The target is a DUF982 domain-containing protein from Labrys, possibly a single domain of it.

Target sequence: MDDKKLWSCPVRFETGLGQYRTIADTEDAIRFMASNWPTVGGEAHESAQQICIEALEGYVPADDARDAFIEACCEARIIVMSSA

Starting antibody Fv, numbered sequentially along each chain: VH: DVQLQESGPSLVKPSQTLSLTCSVTGDSVSSGGWSWIRKFPGNRLEYMGFVNYDGSTYYNPSLKSRISITRDTSKNQYYLDLNSVTTEDTATYYCANNGGKYWGQGTLVTVSA VL: DIVLTQSPATLSVTPGNSVSLSCRASQSVLFLLHWYQQKSHESPRLLIKYSNKLESGIPSRFSGSGSGTDFTLSINSVETEDFGMYFCQQRLSQPYTFGGGTKLEIK

The predicted pose of the binder on its target:
């Protein structure tokens, strides 16, 4: 998968009534934040978008985008499930 | 002030390897992503690939069996190798930072017998 | 690959008039679309990043709008130095493809 950087550990969360979503890369994360976000956004949401952009541009590790996405989930009250 | 400069041959014979160098000043090759883009006759632009801050690469699938992008952080340069060229590889080749703000001047490479 | 279709292929305009250039994506690229200008014998010049953000040093007569699949570059009161090629590029999904370009020429 050298054409797309996967996160070292995917993020899994419930989207509604037993429905689950798994996000495993930066492109999928930014798509989700842009079209499926449950709130108007906030500082963590905006920071996550910027960090995702930086990861897509090759300036920061993909896992930095993962960490920022998790912080945005916390801000939006999305409960992230442990994927260990 | 970031500046990029392409260098290499302007004429390459079919079946040979096209090899180009991009010299970067004003920023470190190890601090960001760096791309190769080419423009064919007829004004069509093709994104060829990049080398990431950590040395990992992405290659356009249309080129992936023939392309190699490498870097030398001690010289602050990165490189394009395109194997087994044909006349269809005749184009102006640009180096650029991955964000698209800084571009080299471009170098025309003609592939001809 | 995400295909970007630019229209029209050629746009003739008298200096002083305003124009709009279209870029359509084959699937959503969100806001991750750049606009470039390329004049004869020059390298591409970034004008607009991320759909609507004017790059530092670019005249304010240039503006961008749109999201998803439909994007517009607008030039208010075209000047003689604005003639040349204009390209869009999506930055969401690799490979980061370009549109086929619009040639802006004097009428």
């Amino acid at each position: 998968m050298d054409d797309k950087k996967l996160w070292s550990c995917p993020v899994r969360f419930e989207t509604g009534l037993g429905q689950y979503r798994t996000i495993a890369d930066t492109e999928d994360a930014i798509r989700f934040m842009a079209s499926n976000w449950p709130t108007v956004g906030g500082e963590a949401h905006e920071s996550a978008q910027q960090i995702c952009i930086e990861a897509l541009e090759g300036y920061v590790p993909a896992d930095d985008a993962r960490d920022a996405f998790i912080e945005a989930c916390c801000e939006a009250r999305i409960i992230v499930m442990s994927s260990a | 002030d970031v500046q990029l400069q392409e260098s290499g041959p302007s004429l390459v014979k079919p079946s040979q390897t096209l090899s180009l160098t991009c010299s970067v000043t004003g920023d470190s090759v190890s601090s960001g992503g760096w791309s190769w883009i080419r423009k064919f006759p007829g004004n069509r632009l093709e994104y060829m690939g990049f080398v990431n801050y950590d040395g990992s690469t992405y290659y356009n699938p249309s080129l992936k069996s023939r392309i190699s992008i490498t870097r030398d952080t001690s010289k602050n340069q990165y490189y394009l190798d395109l194997n087994s060229v044909t006349t269809e590889d005749t184009a102006t080749y640009y180096c650029a930072n991955n964000g698209g703000k800084y571009w080299g001047q471009g170098t025309l490479v003609t592939v001809s017998a | 690959d995400i295909v970007l279709t630019q229209s029209p292929a050629t746009l003739s305009v008298t200096p002083g008039n305003s124009v709009s250039l279209s870029c359509r994506a084959s699937q959503s690229v969100l806001f991750l679309l750049h606009w470039y200008q390329q004049k004869s014998h020059e390298s591409p010049r970034l004008l607009i990043k991320y759909s609507n953000k004017l790059e530092s040093g670019i005249p304010s007569r240039f503006s961008g709008s749109g999201s998803g699949t439909d994007f517009t570059l607008s030039i208010n009161s075209v000047e003689t130095e604005d003639f040349g090629m204009y390209f869009c590029q999506q930055r969401l999904s690799q490979p980061y493809t370009f549109g086929g370009g619009t040639k802006l020429e004097i009428k």

All structures and binding effects described here are computed predictions, and none has been measured.

Problem: What does VH Gly33Ala, in CDR-H1, do to the starting design?

Solution: It is computed to be favorable, and the mutant becomes the current lead. Glycine only grazes target Glu57, Gly58 and Tyr59, whereas alanine rests against the last two. VH Phe50 also meets this loop, although VH Tyr53 and Asn97 lose hydrogen bonds to it and VH Asp54 loses its salt bridge to target Lys5. The snugger fit of the methyl group may outweigh those losses.

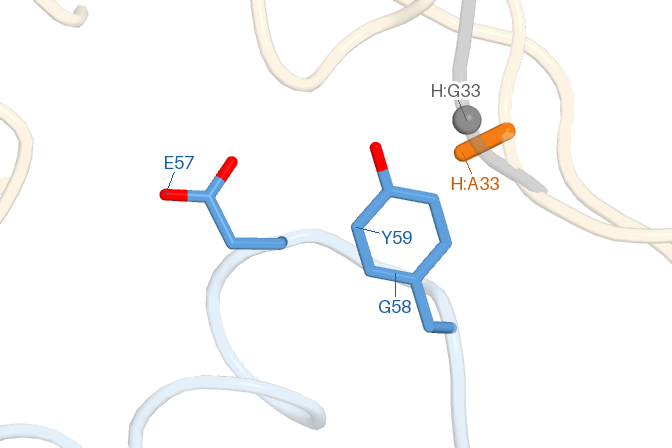
VH Gly33Ala beside target Glu57, Gly58 and Tyr59, with the old residue gray, the new one orange and the target's residues blue. The close-ups each come from a single predicted structure, whose polar contacts are dashed; the text goes by what most predictions agree on, which may be fewer bonds.

Problem: How do VH Tyr58Lys and Tyr59Ile, both in CDR-H2, fare together?

Solution: The mutant is predicted to bind worse and is dropped. Like the tyrosine before it, VH Lys58 lies against target Asp3, and it adds a hydrogen bond to that residue's backbone. VH position 59 stays marginal. The VH Asp54 salt bridge returns, but VL Ser28 loses a backbone hydrogen bond to target Arg31. These mixed changes do not single out a cause.

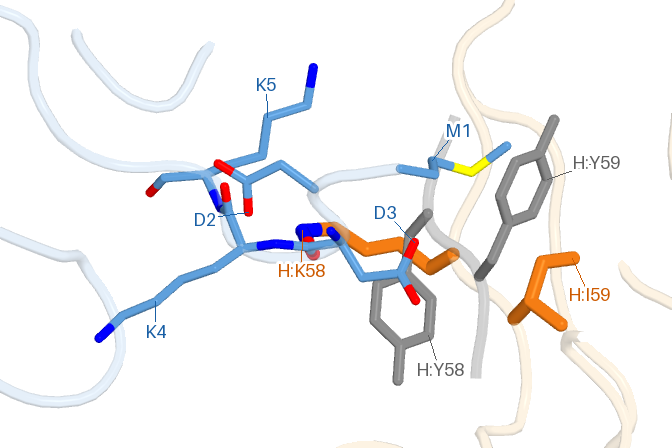
VH Tyr58Lys and Tyr59Ile with target residues Met1 through Lys5.

Problem: What follows from pairing VH Tyr53Asp in CDR-H2 with VL Leu30Val in CDR-L1?

Solution: Predicted affinity falls sharply, so neither is kept. In the current lead, VH Tyr53 covers the target loop from Gly58 to Pro61, and VL Leu30 sits on helix residues Ile30, Arg31 and Ala34. The mutant cannot be placed reliably. A charge beside a largely nonpolar loop could be responsible, as could valine's shorter reach.

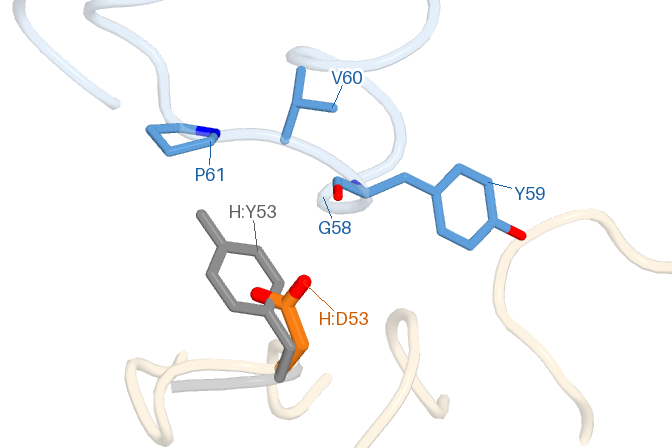
VH Tyr53Asp, overlaid on the current lead's pose, with target Gly58, Tyr59, Val60 and Pro61.

Problem: What is the effect of VL Tyr50Phe in CDR-L2?

Solution: The mutant is far less likely to bind, by the model, and is set aside. The tyrosine leans on target Ile53, which phenylalanine should also manage, yet no dependable binding arrangement emerges. Only the hydroxyl is removed, which suggests a polar role for it, perhaps toward nearby target Glu57.

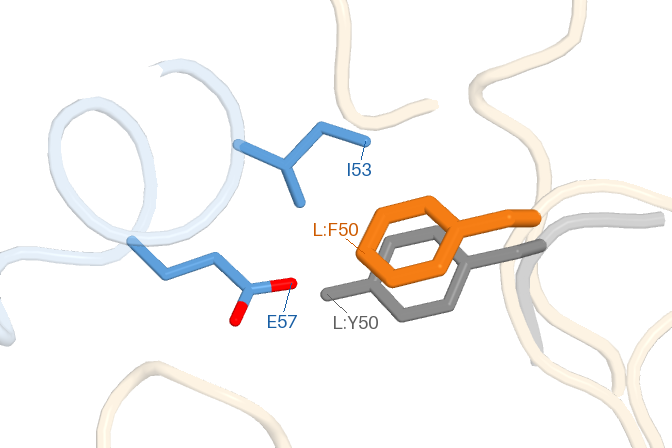
VL Tyr50Phe with target Ile53 and Glu57.

Problem: What happens with VH Tyr53Gly, which removes this CDR-H2 side chain?

Solution: Predicted affinity is about unchanged, and the current lead stays. Glycine keeps none of the ring's steady contacts with target Gly58 through Pro61, and VL Leu30 slips off target Arg31. Although the ring covers a broad surface, it apparently contributes little overall.

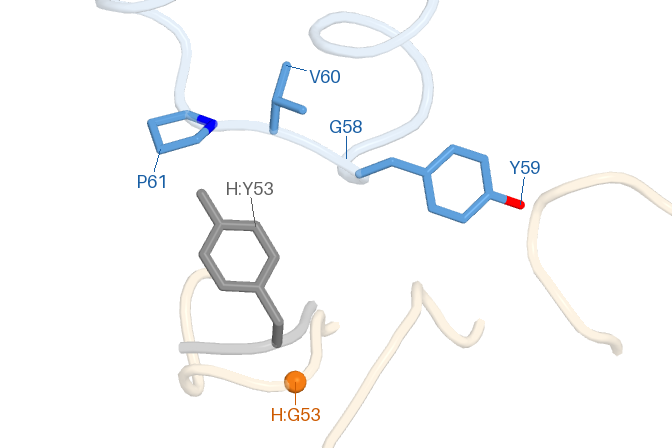
VH Tyr53Gly with the target loop from Gly58 to Pro61.

Problem: How does the combination of VL Ser93Lys and Tyr96Met in CDR-L3 perform?

Solution: It comes out far behind in the prediction and is discarded. In the current lead, VL Ser93 hydrogen-bonds to target Glu27 and VL Tyr96 to the backbone of target Leu56. The mutant's position on the target is uncertain. Methionine has no hydroxyl, and lysine may be too long for serine's place despite its complementary charge. Either could account for the result.

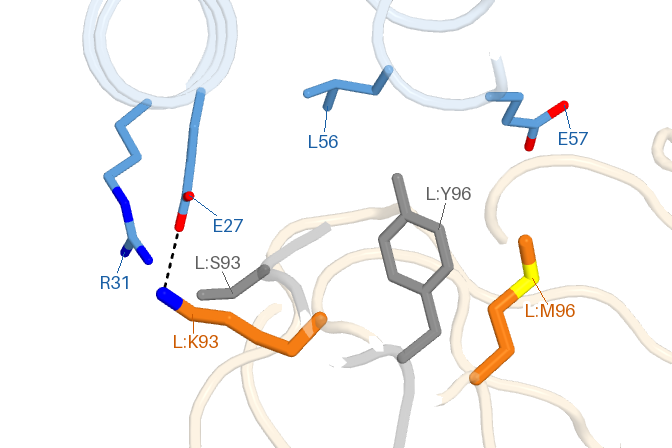
VL Ser93Lys and Tyr96Met with target Glu27, Arg31, Leu56 and Glu57.

Problem: What does the model make of VH Asn52Thr in CDR-H2?

Solution: The replacement is computed to be roughly neutral and is not adopted. Threonine sits closely against target Gly58, which asparagine only brushes. Meanwhile its neighbor VH Tyr53 comes away from target Gly58, Val60 and Pro61, so contact seems to be redistributed with no net gain.

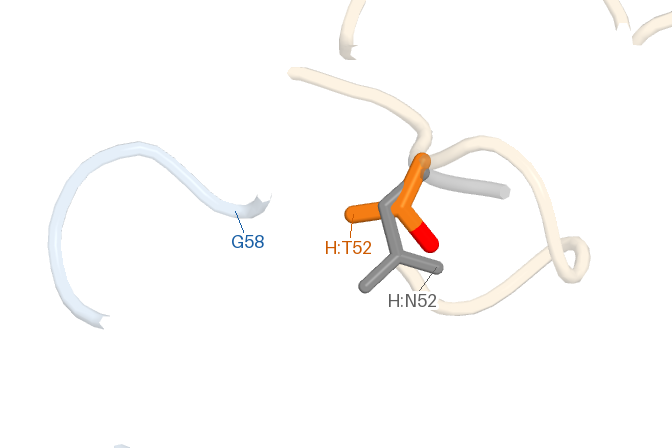
VH Asn52Thr with target Gly58.

Problem: How does VL Leu30Met, in CDR-L1, compare with the current lead?

Solution: It is predicted to bind worse, so leucine stays. Methionine touches the same target residues, Ile30, Arg31 and Ala34, and VH Asn98 even gains a hydrogen bond to target Glu57. The contacts do not explain the decline, though a more flexible side chain may cost more to hold in place.

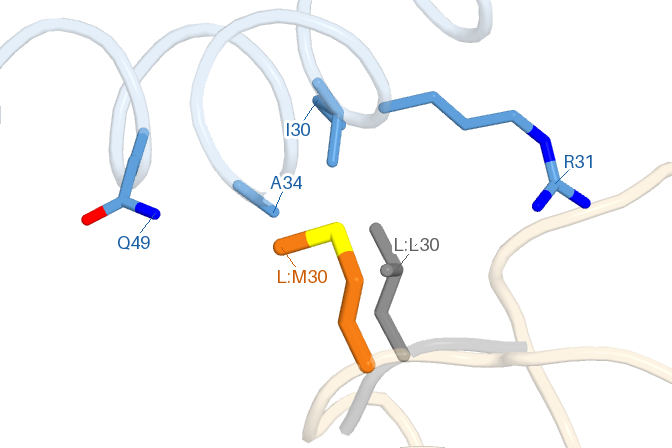
VL Leu30Met with target Ile30, Arg31, Ala34 and Gln49.

Problem: What comes of VH Tyr53His in CDR-H2 together with VL Ser28His in CDR-L1?

Solution: The pair is computed to be unfavorable and is left behind. VH His53 only skims the target loop that tyrosine covers, while VL His28 preserves serine's backbone hydrogen bond to target Arg31. VH Asn52 gains contact with target Gly58, but VH Phe50 loses it, and VL Leu30 leaves target Arg31. Since glycine is tolerated at VH position 53, lost ring contact alone is an unlikely explanation.

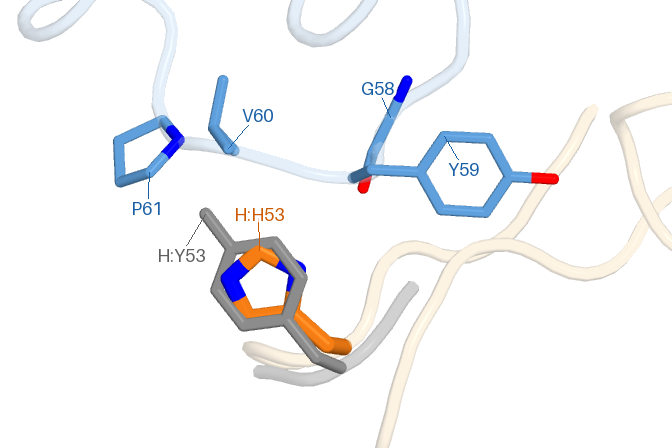
VH Tyr53His with target Gly58, Tyr59, Val60 and Pro61.

Problem: What does VL Leu92Gln do in CDR-L3?

Solution: Predicted affinity falls steeply, and the replacement is not kept. Leucine nestles against target Glu27 and Arg31, while the mutant has no trustworthy modelled complex. Both target residues are charged, but their side chains have hydrocarbon stems that probably suit leucine better than a polar amide.

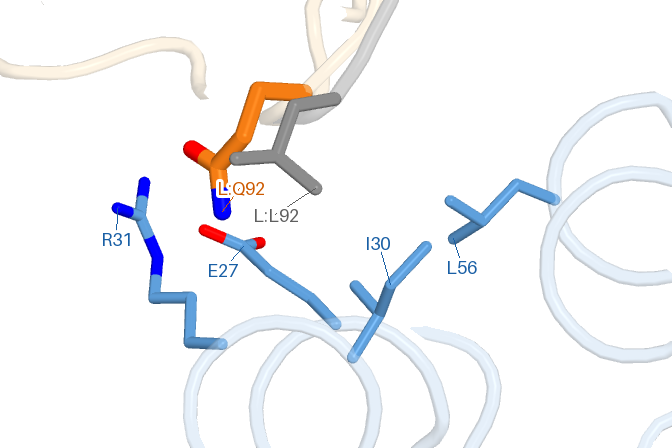
VL Leu92Gln, overlaid on the current lead's pose, with target Glu27, Ile30, Arg31 and Leu56.

Problem: What about the shorter amide at that position, VL Leu92Asn?

Solution: This mutant also comes out far behind in the prediction and is dropped. Asparagine resembles leucine in branching, yet again the complex is unresolved, with nothing certain in place of the contacts to target Glu27 and Arg31. The two amides together suggest that nonpolar character matters here.

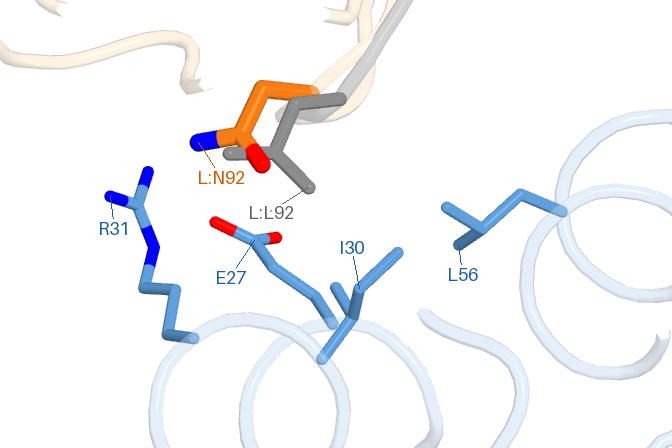
VL Leu92Asn, overlaid on the current lead's pose, with target Glu27, Ile30, Arg31 and Leu56.

Problem: How do VL Tyr50Ser in CDR-L2 and VL Arg91Ile in CDR-L3 fare as a pair?

Solution: The mutant is predicted to bind much worse, and the current lead stands. The replacements remove both the ring that rests on target Ile53 and the positive charge that forms a salt bridge with target Glu57. The model finds no convincing placement. Both losses are plausible causes, and their shares cannot be separated.

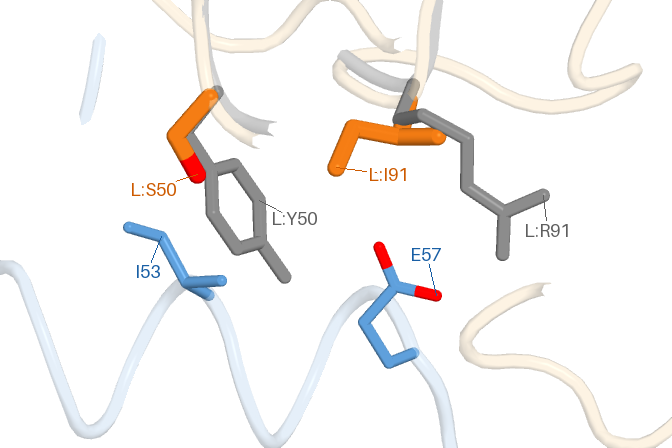
VL Tyr50Ser and Arg91Ile, overlaid on the current lead's pose, with target Ile53 and Glu57.

Problem: What results from VH Tyr53Ser in CDR-H2 combined with VL Arg91Lys in CDR-L3?

Solution: The mutant comes out about level in the prediction and is not carried forward. VH Ser53 trades the ring's packing for hydrogen bonds to the backbone of target Gly58 and Tyr59, and VH Asn52 closes in on that glycine. VL Lys91 maintains the salt bridge to target Glu57, suggesting that either positive side chain can serve.

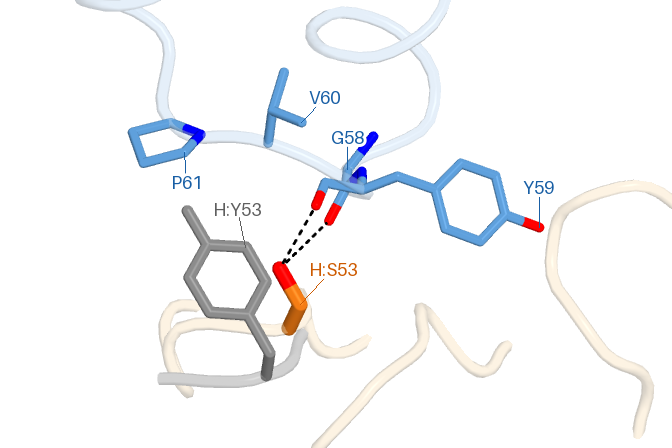
VH Tyr53Ser with the target loop from Gly58 to Pro61.

Problem: What is the effect of VL Gln94Tyr in CDR-L3?

Solution: It is computed to be strongly unfavorable, so glutamine stays. Glutamine makes only glancing contact with target Asp3, Lys4 and Leu56, yet with tyrosine the antibody has no well-defined position. Losing such light contacts hardly explains this, but the bulky, rigid ring may lack room.

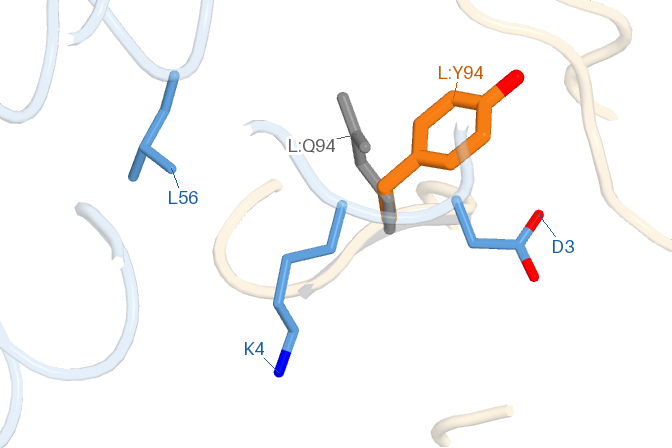
VL Gln94Tyr, overlaid on the current lead's pose, with target Asp3, Lys4 and Leu56.

Problem: What happens with VH Gly99Arg in CDR-H3?

Solution: Predicted affinity rises, and this mutant becomes the current lead. Glycine offers a backbone hydrogen bond to target Tyr59, whereas arginine lies against that tyrosine and forms a salt bridge with target Glu57. New hydrogen bonds also link VH Ala33, VH Asn52 and VL Gln94 to target Tyr59, Gly58 and Leu56, respectively. A long, positive side chain appears well matched to an acid with an aromatic neighbor.

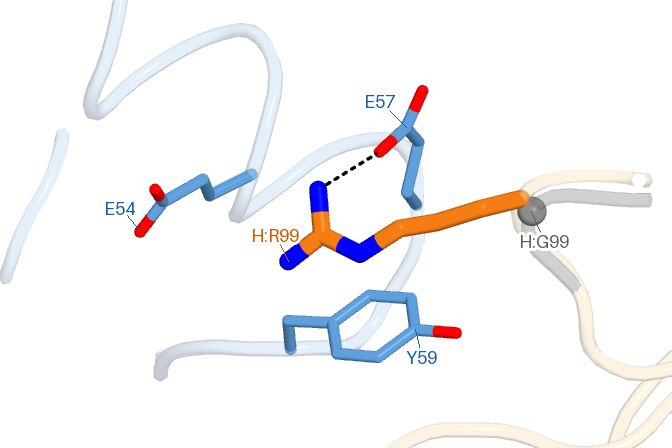
VH Gly99Arg with target Glu54, Glu57 and Tyr59.

Problem: How does VL Ser28Lys in CDR-L1 perform alongside VL Tyr96Asp in CDR-L3?

Solution: The mutant is much less likely to bind, by the model, and is discarded. Its binding geometry is undetermined. VL Ser28 bonds to target Arg31 through its backbone, which lysine could retain, though at the price of bringing like charges together. Aspartate is probably too short for tyrosine's hydrogen bond to the target Leu56 backbone, and it puts an acid near target Glu57. Neither replacement is tested alone.

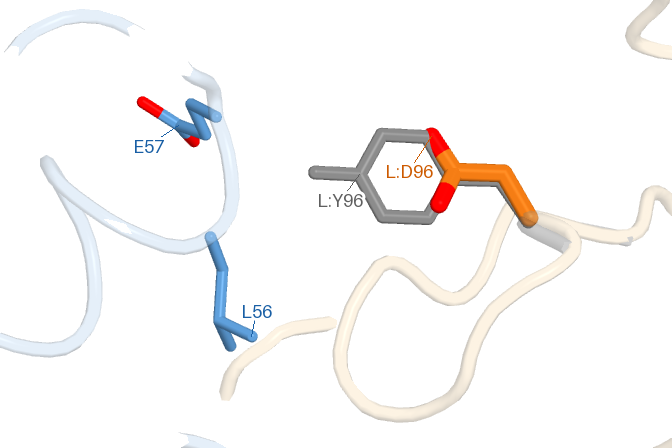
VL Tyr96Asp, overlaid on the current lead's pose, with target Leu56 and Glu57.

Problem: What comes of VH Ser56Asp in CDR-H2 together with VL Phe31Trp in CDR-L1?

Solution: The mutant comes out ahead in the prediction, and both replacements pass into the current lead. VH Asp56 turns a faint contact with target Lys5 into a salt bridge. VL Trp31 keeps phenylalanine's contact with target Ile53 and extends to Ile30 and Gln49. VL Leu92 gives up target Ile30, and VH Tyr53 gives up target Gly58. The charge pairing, the larger ring or both may supply the gain.

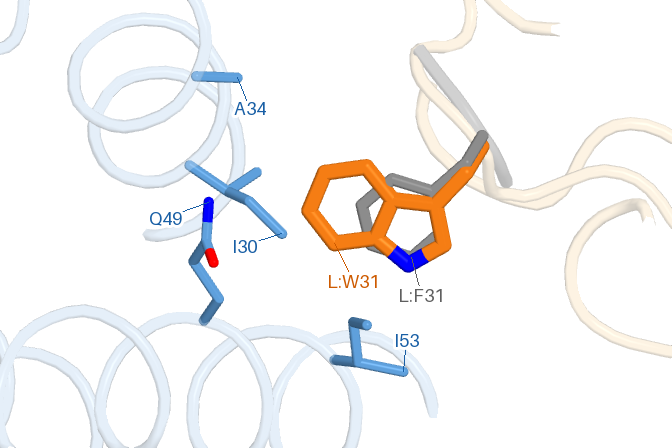
VL Phe31Trp with target Ile30, Ala34, Gln49 and Ile53.

Problem: What follows from VH Ala33Gly in CDR-H1 paired with VL Gln94Asn in CDR-L3?

Solution: The mutant is predicted to bind about as well as the current lead, which is retained. VH Gly33 exchanges alanine's packing on target Gly58 and Tyr59 for a backbone hydrogen bond to Gly58, and VH Tyr53 gains one too. VL position 94 remains peripheral, while VL Arg91 loses its salt bridge to target Glu57. Alanine's earlier advantage may depend on its surroundings, or the second replacement may mask it.

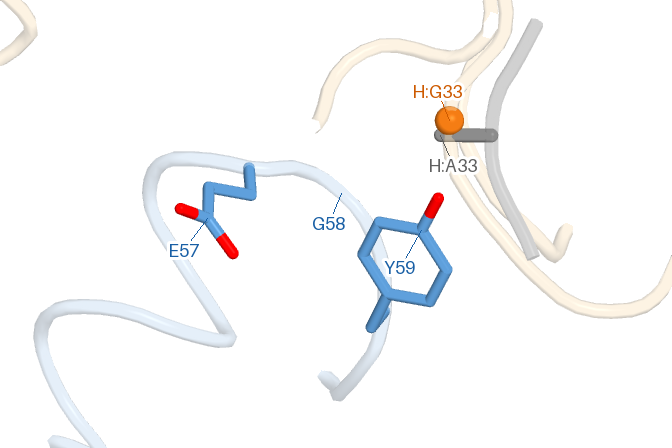
VH Ala33Gly with target Glu57, Gly58 and Tyr59.

The best design overall carries VH Gly33Ala, Ser56Asp and Gly99Arg with VL Phe31Trp. It is predicted to bind far better than the starting design, and its interface is modelled with confidence.

Final sequence: VH: DVQLQESGPSLVKPSQTLSLTCSVTGDSVSSGAWSWIRKFPGNRLEYMGFVNYDGDTYYNPSLKSRISITRDTSKNQYYLDLNSVTTEDTATYYCANNRGKYWGQGTLVTVSA VL: DIVLTQSPATLSVTPGNSVSLSCRASQSVLWLLHWYQQKSHESPRLLIKYSNKLESGIPSRFSGSGSGTDFTLSINSVETEDFGMYFCQQRLSQPYTFGGGTKLEIK

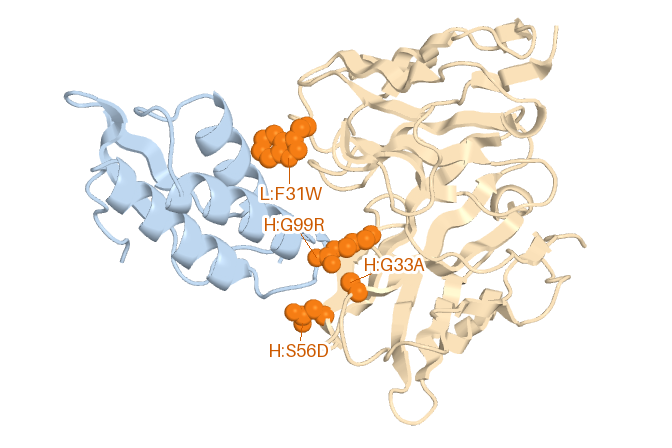
The whole final complex, with the target pale blue, the binder pale orange and the side chains that differ from the start as orange spheres.

On the target's helices, the predictions favor nonpolar and aromatic side chains. VL Leu30, Trp31, Leu32 and Tyr50 cover the patch around target Ile30, Ala34 and Ile53, while VL Leu92 rests on target Glu27 and Arg31. Leucine is preferred to methionine at VL position 30 and strongly preferred to an amide at VL position 92.

The predictions also favor complementary charges and well-placed hydroxyls. In the final model, target Glu57 pairs with VH Arg99 and VL Arg91 and accepts a hydrogen bond from VL Tyr50, consistent with the need for that hydroxyl. Target Lys5 pairs with VH Asp56, and target Asp3 with framework residue VH Lys64. VL Ser93 and Tyr96 bond to target Glu27 and the Leu56 backbone and are worth preserving, although they are only tested in paired replacements.

Against target Gly58 and Tyr59, a small residue suits VH position 33, and the ring at VH position 53 appears optional. The predictions argue most clearly against removing the VL Tyr50 hydroxyl, putting a polar amide at VL position 92 and placing a bulky ring at VL position 94.